The starting design was a nanobody (VHH) modelled against a DUF3574 domain-containing protein from Sphingomonas, where it sat on two helical stretches and an adjoining loop. All structures and effects on binding described here came from computational prediction, not from experiments.

Target sequence, possibly one domain of the protein: MQPRWLVELFLPTTSNEGAPFAREMFDRVRHELLQAFGGVTLFSRSPAEGLWAEGRGDGTARDRMITAEVVVDDVDRDWWARYRRDLEARFSQEEILIRCYRIWTL

Starting nanobody: EVQLVESGGGLVQPGGSLRLSCAASGFEFFLYAMHWVRQAPGKGLEWIGRIYASGNKDYAPSLKSLVTISRDNSKNTLYLQMNSLRAEDTATYYCVRVDFVTGGGEIEHWGQGTTVTVSS

Residues are numbered sequentially along each chain, not by an antibody scheme, and every mutation was in the binder. In CDR1, F30 and L31 lay against target W79 and Y83, Y32 and A33 met target Q35, and E28 sat near the like-charged target D86. In CDR2, Y52, A53 and S54 covered target A36 to G38, where a helix runs into a loop. F100 of CDR3 rested on target L34 and Q35. Each mutant was made from, and compared with, the best design at that point, called the parent.

## F30L

F30 lay against target W79, R82 and Y83, and its backbone hydrogen-bonded to W79. With leucine there, the mutant ranked far worse than the parent. It could not be placed reliably on the target. Leucine is hydrophobic but has no flat ring, which this largely aromatic patch probably needed.

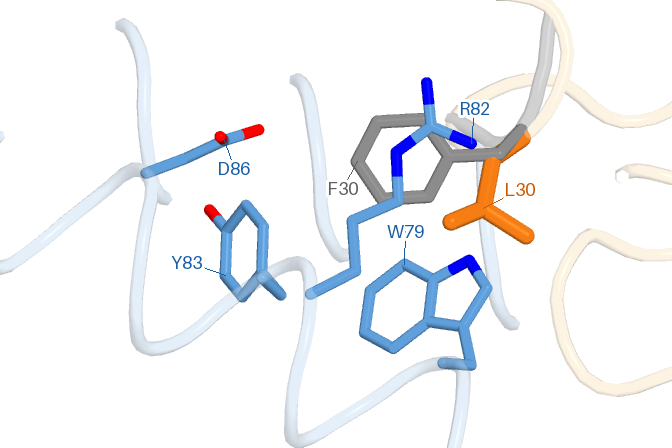
F30L laid onto the parent's pose, with the old side chain in gray, the new one in orange and target W79, R82, Y83 and D86 in blue. These views use one predicted model apiece and draw its polar contacts as dashes; some don't hold up in repeat predictions, and the text doesn't count them.

## A53V

In CDR2, A53 touched target A36 and W79 and shared a backbone hydrogen bond with A36. Predicted binding was far weaker with valine, and no dependable complex emerged. A branched side chain may have been hard to fit where the two backbones came so close.

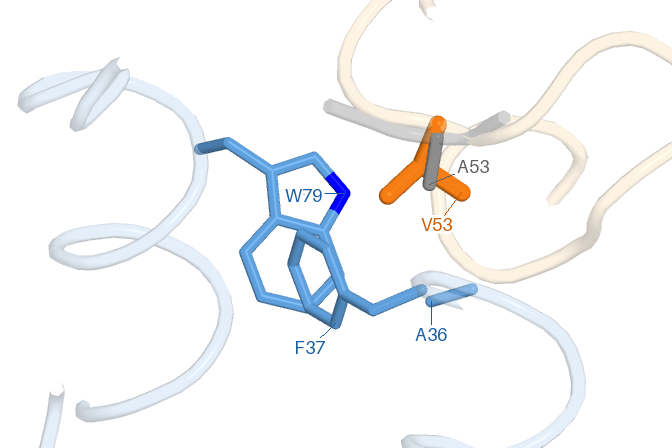
A53V beside target A36, F37 and W79.

## F30N and S54R

Asparagine replaced the F30 ring that lay on target W79, R82 and Y83, while arginine replaced S54, a neighbour of target F37. The calculation strongly disfavored the pair and left the binding pose uncertain. Either the lost aromatic surface or the long, charged arginine could have been responsible.

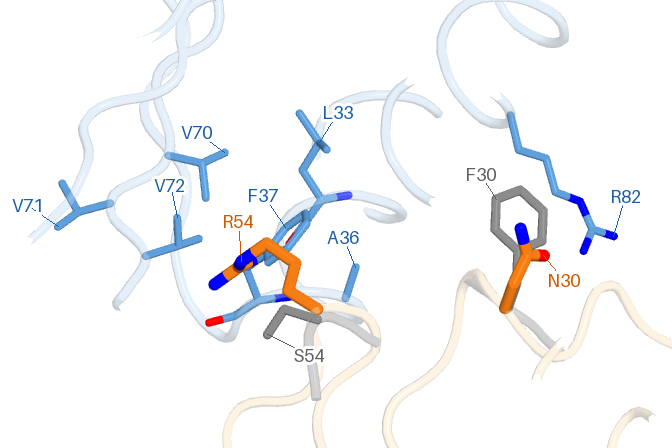
S54R and F30N laid onto the parent's pose, with target L33, A36, F37, V70, V71, V72 and R82.

## Y32H and S54W

Binder Y32, which leaned on target Q35, became histidine, and S54, next to target F37, became tryptophan. This mutant ranked far worse and had no trustworthy placement. Tryptophan may have been too bulky for the space serine occupied, although its effect could not be separated from that of histidine.

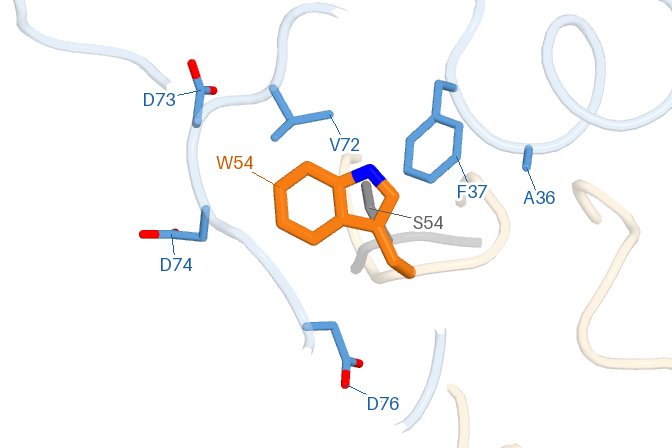
S54W with target A36, F37, V72, D73, D74 and D76.

## F30Y and L31Y

Both mutations put tyrosine into CDR1. F30 had contacted target W79, R82 and Y83, and L31 had contacted target E32, W79 and Y83. Predicted binding was weaker than the parent's. The pose was too uncertain to read contacts from, so crowding by the enlarged side chains was only a possibility, and this mutant alone did not show which mutation mattered.

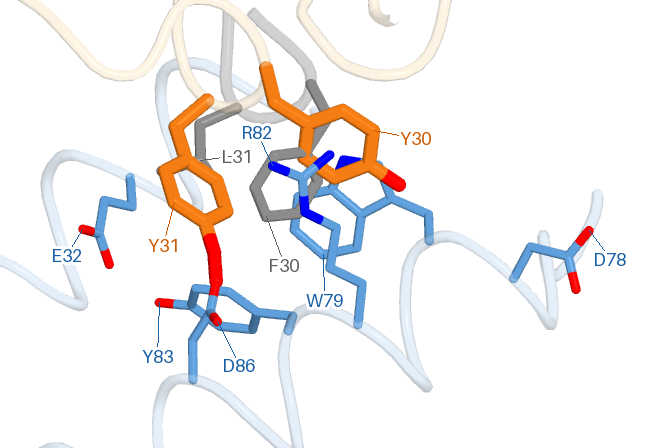
L31Y and F30Y with target E32, D78, W79, R82, Y83 and D86.

## S54L

Here S54, beside target F37, was changed on its own to leucine. The mutant was strongly disfavored, and the calculation did not settle on a complex. With no accompanying mutation, the result suggested that position 54 had little room, as the arginine and tryptophan mutants had hinted.

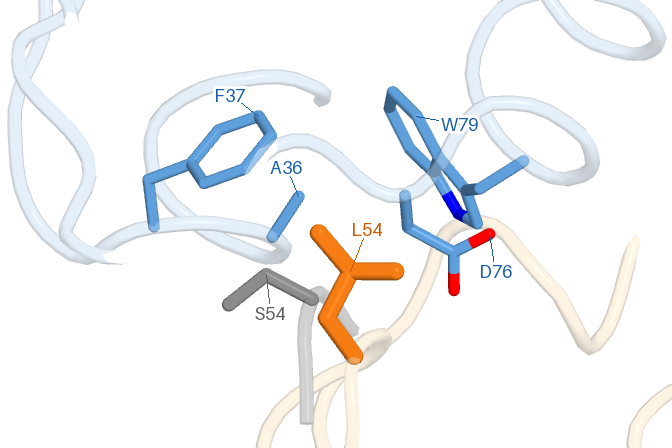
S54L near target A36, F37, D76 and W79.

## F30Y and S54A

This pair added a hydroxyl to F30, on target W79, R82 and Y83, and removed one from S54, at target F37. Predicted binding was far stronger, and the mutant became the parent.

Y30 kept the contacts of phenylalanine and added a hydrogen bond to target D86. A54 nestled against target A36, F37 and W79 and formed a backbone hydrogen bond with A36. Around target Q35, A53 gained a backbone bond, A33 traded its backbone-to-backbone bond for another hydrogen bond and closer packing, and binder Y32 drew away. L31 lost its contact with target W79. Tyrosine plausibly reached a polar partner at the rim of the aromatic patch, while alanine suited a tight, nonpolar spot, but neither mutation was tested alone.

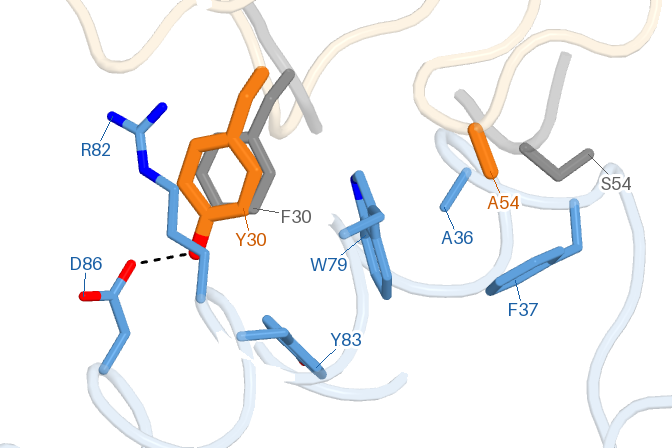
F30Y and S54A with target A36, F37, W79, R82, Y83 and D86.

## V101Y and T102E

Neither V101 nor T102, both in CDR3, had a lasting contact with the target. Replacing them with tyrosine and glutamate gave a mutant that ranked worse than the new parent. The new side chains found no steady partners either, and A54 lost its packing against target A36. The contacts offered no clear explanation beyond that indirect change.

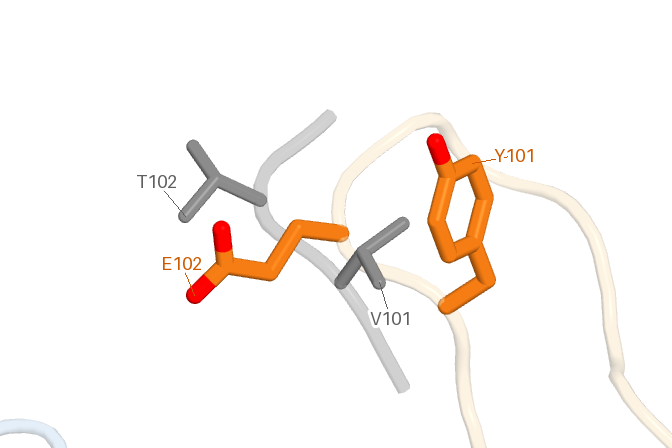
T102E and V101Y, with no target residue close enough to be drawn.

## A33Q

A33 rested against target Q35 and hydrogen-bonded to it through its own backbone. The calculation disfavored glutamine at this position. Q33 nevertheless bonded to the backbone of target Q35 through both its main chain and its side chain. A53 gained a backbone bond to target A36, while A54 lost its packing there. The added hydrogen bonds may not have repaid the cost of fitting a longer, flexible residue.

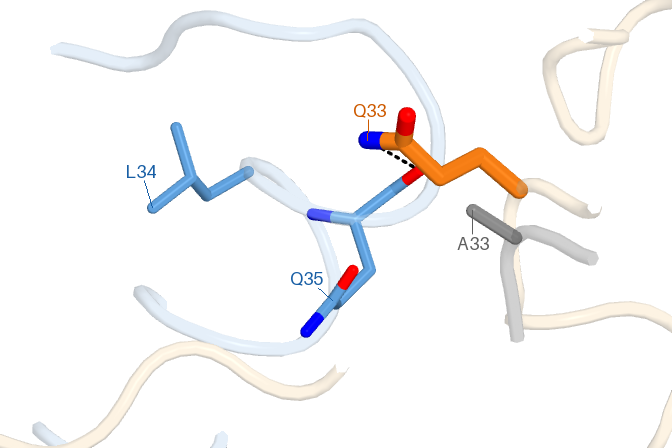
A33Q next to target L34 and Q35.

## A33Q and T102E

The glutamine substitution at A33, which touched target Q35, was combined with glutamate at T102, which had no regular partner. Predicted binding came out weaker than the parent's. E102 formed a salt bridge with target R30, and Q33 bonded to the backbone of target Q35. However, the backbone bond of A53 moved from target Q35 to A36, and A54 lost both its bond and its packing with A36. A peripheral salt bridge apparently did not make up for the looser fit of CDR2.

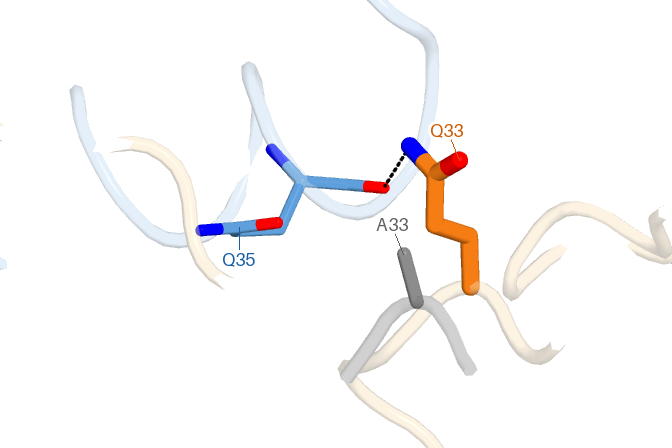
A33Q with target Q35.

## Y32D and Y52L

Binder Y32, which only grazed target Q35 in this parent, became aspartate, and Y52, spread over target A36, F37 and G38, became leucine. The mutant ranked far worse, with no credible bound pose. Losing the Y52 ring over the end of the helix was a plausible cause, though the new charge in CDR1 could also have contributed.

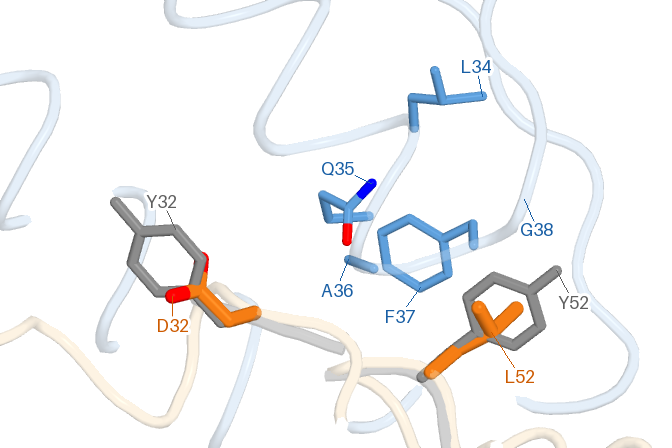
Y52L and Y32D with target L34, Q35, A36, F37 and G38.

## A54F and F100P

Phenylalanine took the place of A54, tucked against target A36, F37 and W79, and proline took that of F100, which lightly brushed target H31 and Q35. Predicted binding was much weaker, and the nanobody's position could not be resolved. A clash at position 54 would fit the earlier results with large residues, but proline might also have reshaped CDR3.

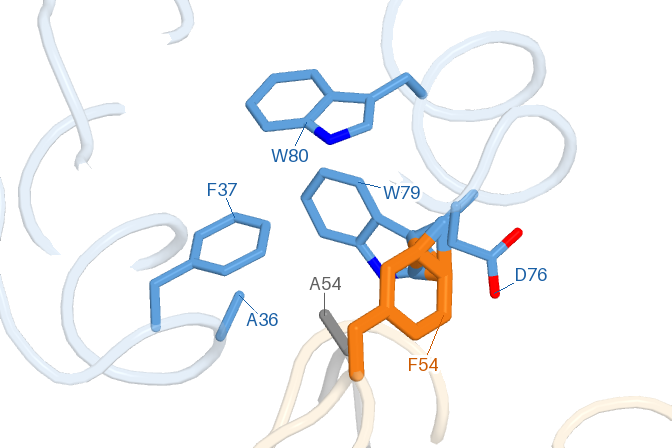
A54F among target A36, F37, D76, W79 and W80.

## A33E

A33, with its packing and backbone hydrogen bond to target Q35, was changed to glutamate. The calculation strongly disfavored this mutant. E33 still touched Q35 but lost the hydrogen bond, and binder F100 settled against Q35. Since the similarly sized glutamine had cost less, a negative charge without a partner probably added to the problem of bulk.

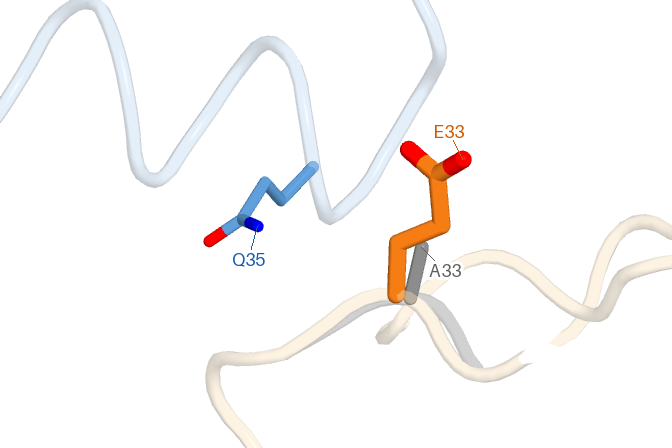
A33E beside target Q35.

## A53G

In the parent, A53 touched target A36 and shared a backbone hydrogen bond with target Q35. With its methyl group removed, the mutant ranked better and was carried forward as the parent.

G53 made backbone hydrogen bonds with both Q35 and A36 of the target. In CDR1, L31 gained a backbone bond to target A36 and regained its contact with W79, and E28 formed a salt bridge with target R82. The small size and backbone freedom of glycine probably let both loops sit closer to the target.

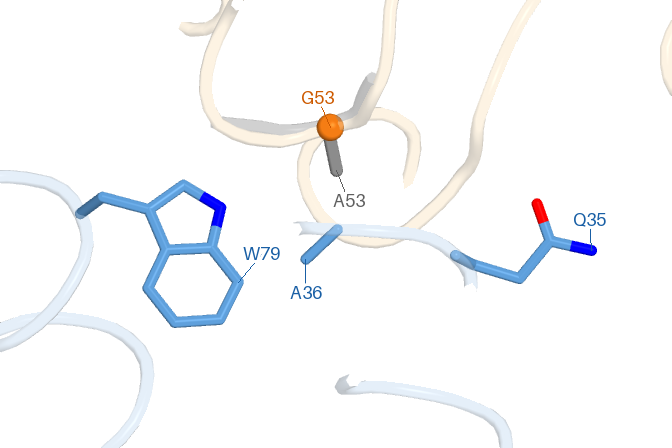
A53G with target Q35, A36 and W79.

## G53F

G53, which met target Q35 and A36 through backbone hydrogen bonds, was replaced by phenylalanine. Predicted binding became far weaker. F53 lay against target A36, D76 and W79 and kept the bond to A36, but not the one to Q35. Binder Y52, N56 and F100 picked up contacts with target Q35, F37 and H31, respectively, whereas Y30 lost its packing against target Y83 and its hydrogen bond to D86. The ring seemed to have shifted the nanobody, creating new contacts at the expense of more valuable ones.

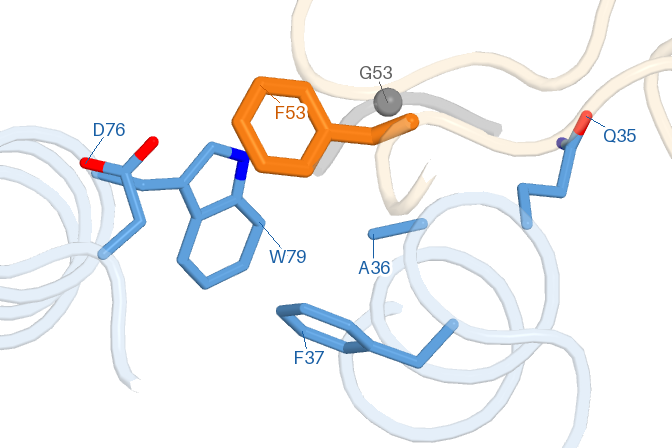
G53F with target Q35, A36, F37, D76 and W79.

## A54V

A54 sat against target F37 and W79, with a backbone hydrogen bond to target A36. The valine mutant ranked worse, so the parent was retained. V54 made the same contacts, which left the result unexplained, although a tight fit for the branched side chain would agree with the other mutants at this position.

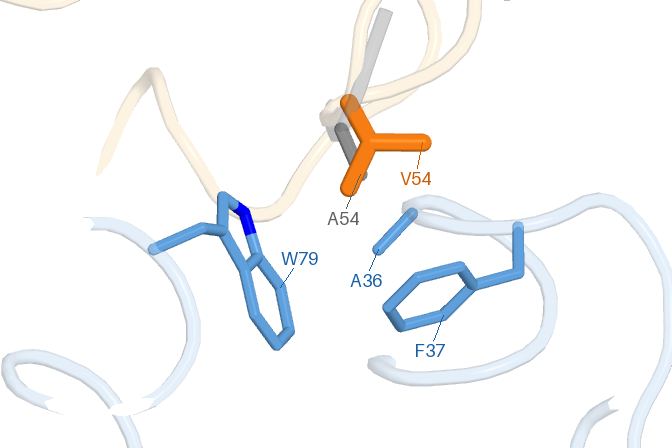
A54V beside target A36, F37 and W79.

## The resulting design

The best design overall carried F30Y, A53G and S54A. It ranked far better than the starting nanobody, and its interface was predicted with confidence.

Final nanobody: EVQLVESGGGLVQPGGSLRLSCAASGFEFYLYAMHWVRQAPGKGLEWIGRIYGAGNKDYAPSLKSLVTISRDNSKNTLYLQMNSLRAEDTATYYCVRVDFVTGGGEIEHWGQGTTVTVSS

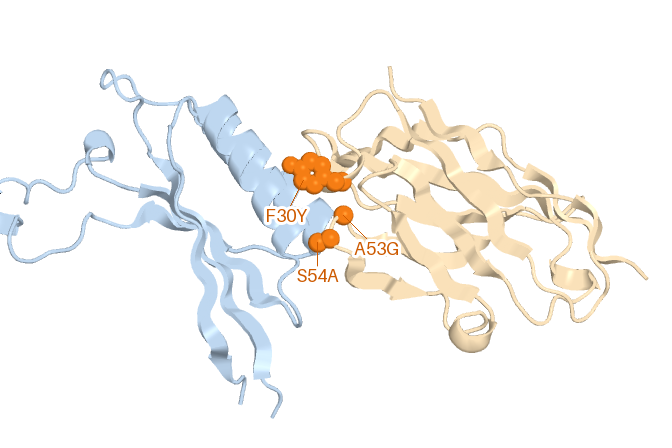
The whole final complex, with the target in pale blue, the binder in pale orange and the side chains that differ from the start as orange spheres.

The predictions favored a binder that covered target W79, R82 and Y83 with CDR1 and brought its own backbone up to target Q35 and A36. At binder position 30 they favored an aromatic ring, with tyrosine also reaching target D86 in the best designs. Close approach was best served by very small residues: alanine at 33, glycine at 53 and alanine at 54. Binder L31, Y32 and Y52 supplied the surrounding packing and appeared worth keeping, though each was changed only alongside another mutation. CDR3 contributed little to the final interface beyond a backbone hydrogen bond from V98 to target Q35.

The calculation disfavored removing the ring at position 30, placing branched or bulky residues at 53 or 54, and putting a longer side chain, especially an acidic one, at 33. Extra hydrogen bonds, salt bridges or packing did not strengthen predicted binding when they came with a disturbed fit of CDR1 or CDR2.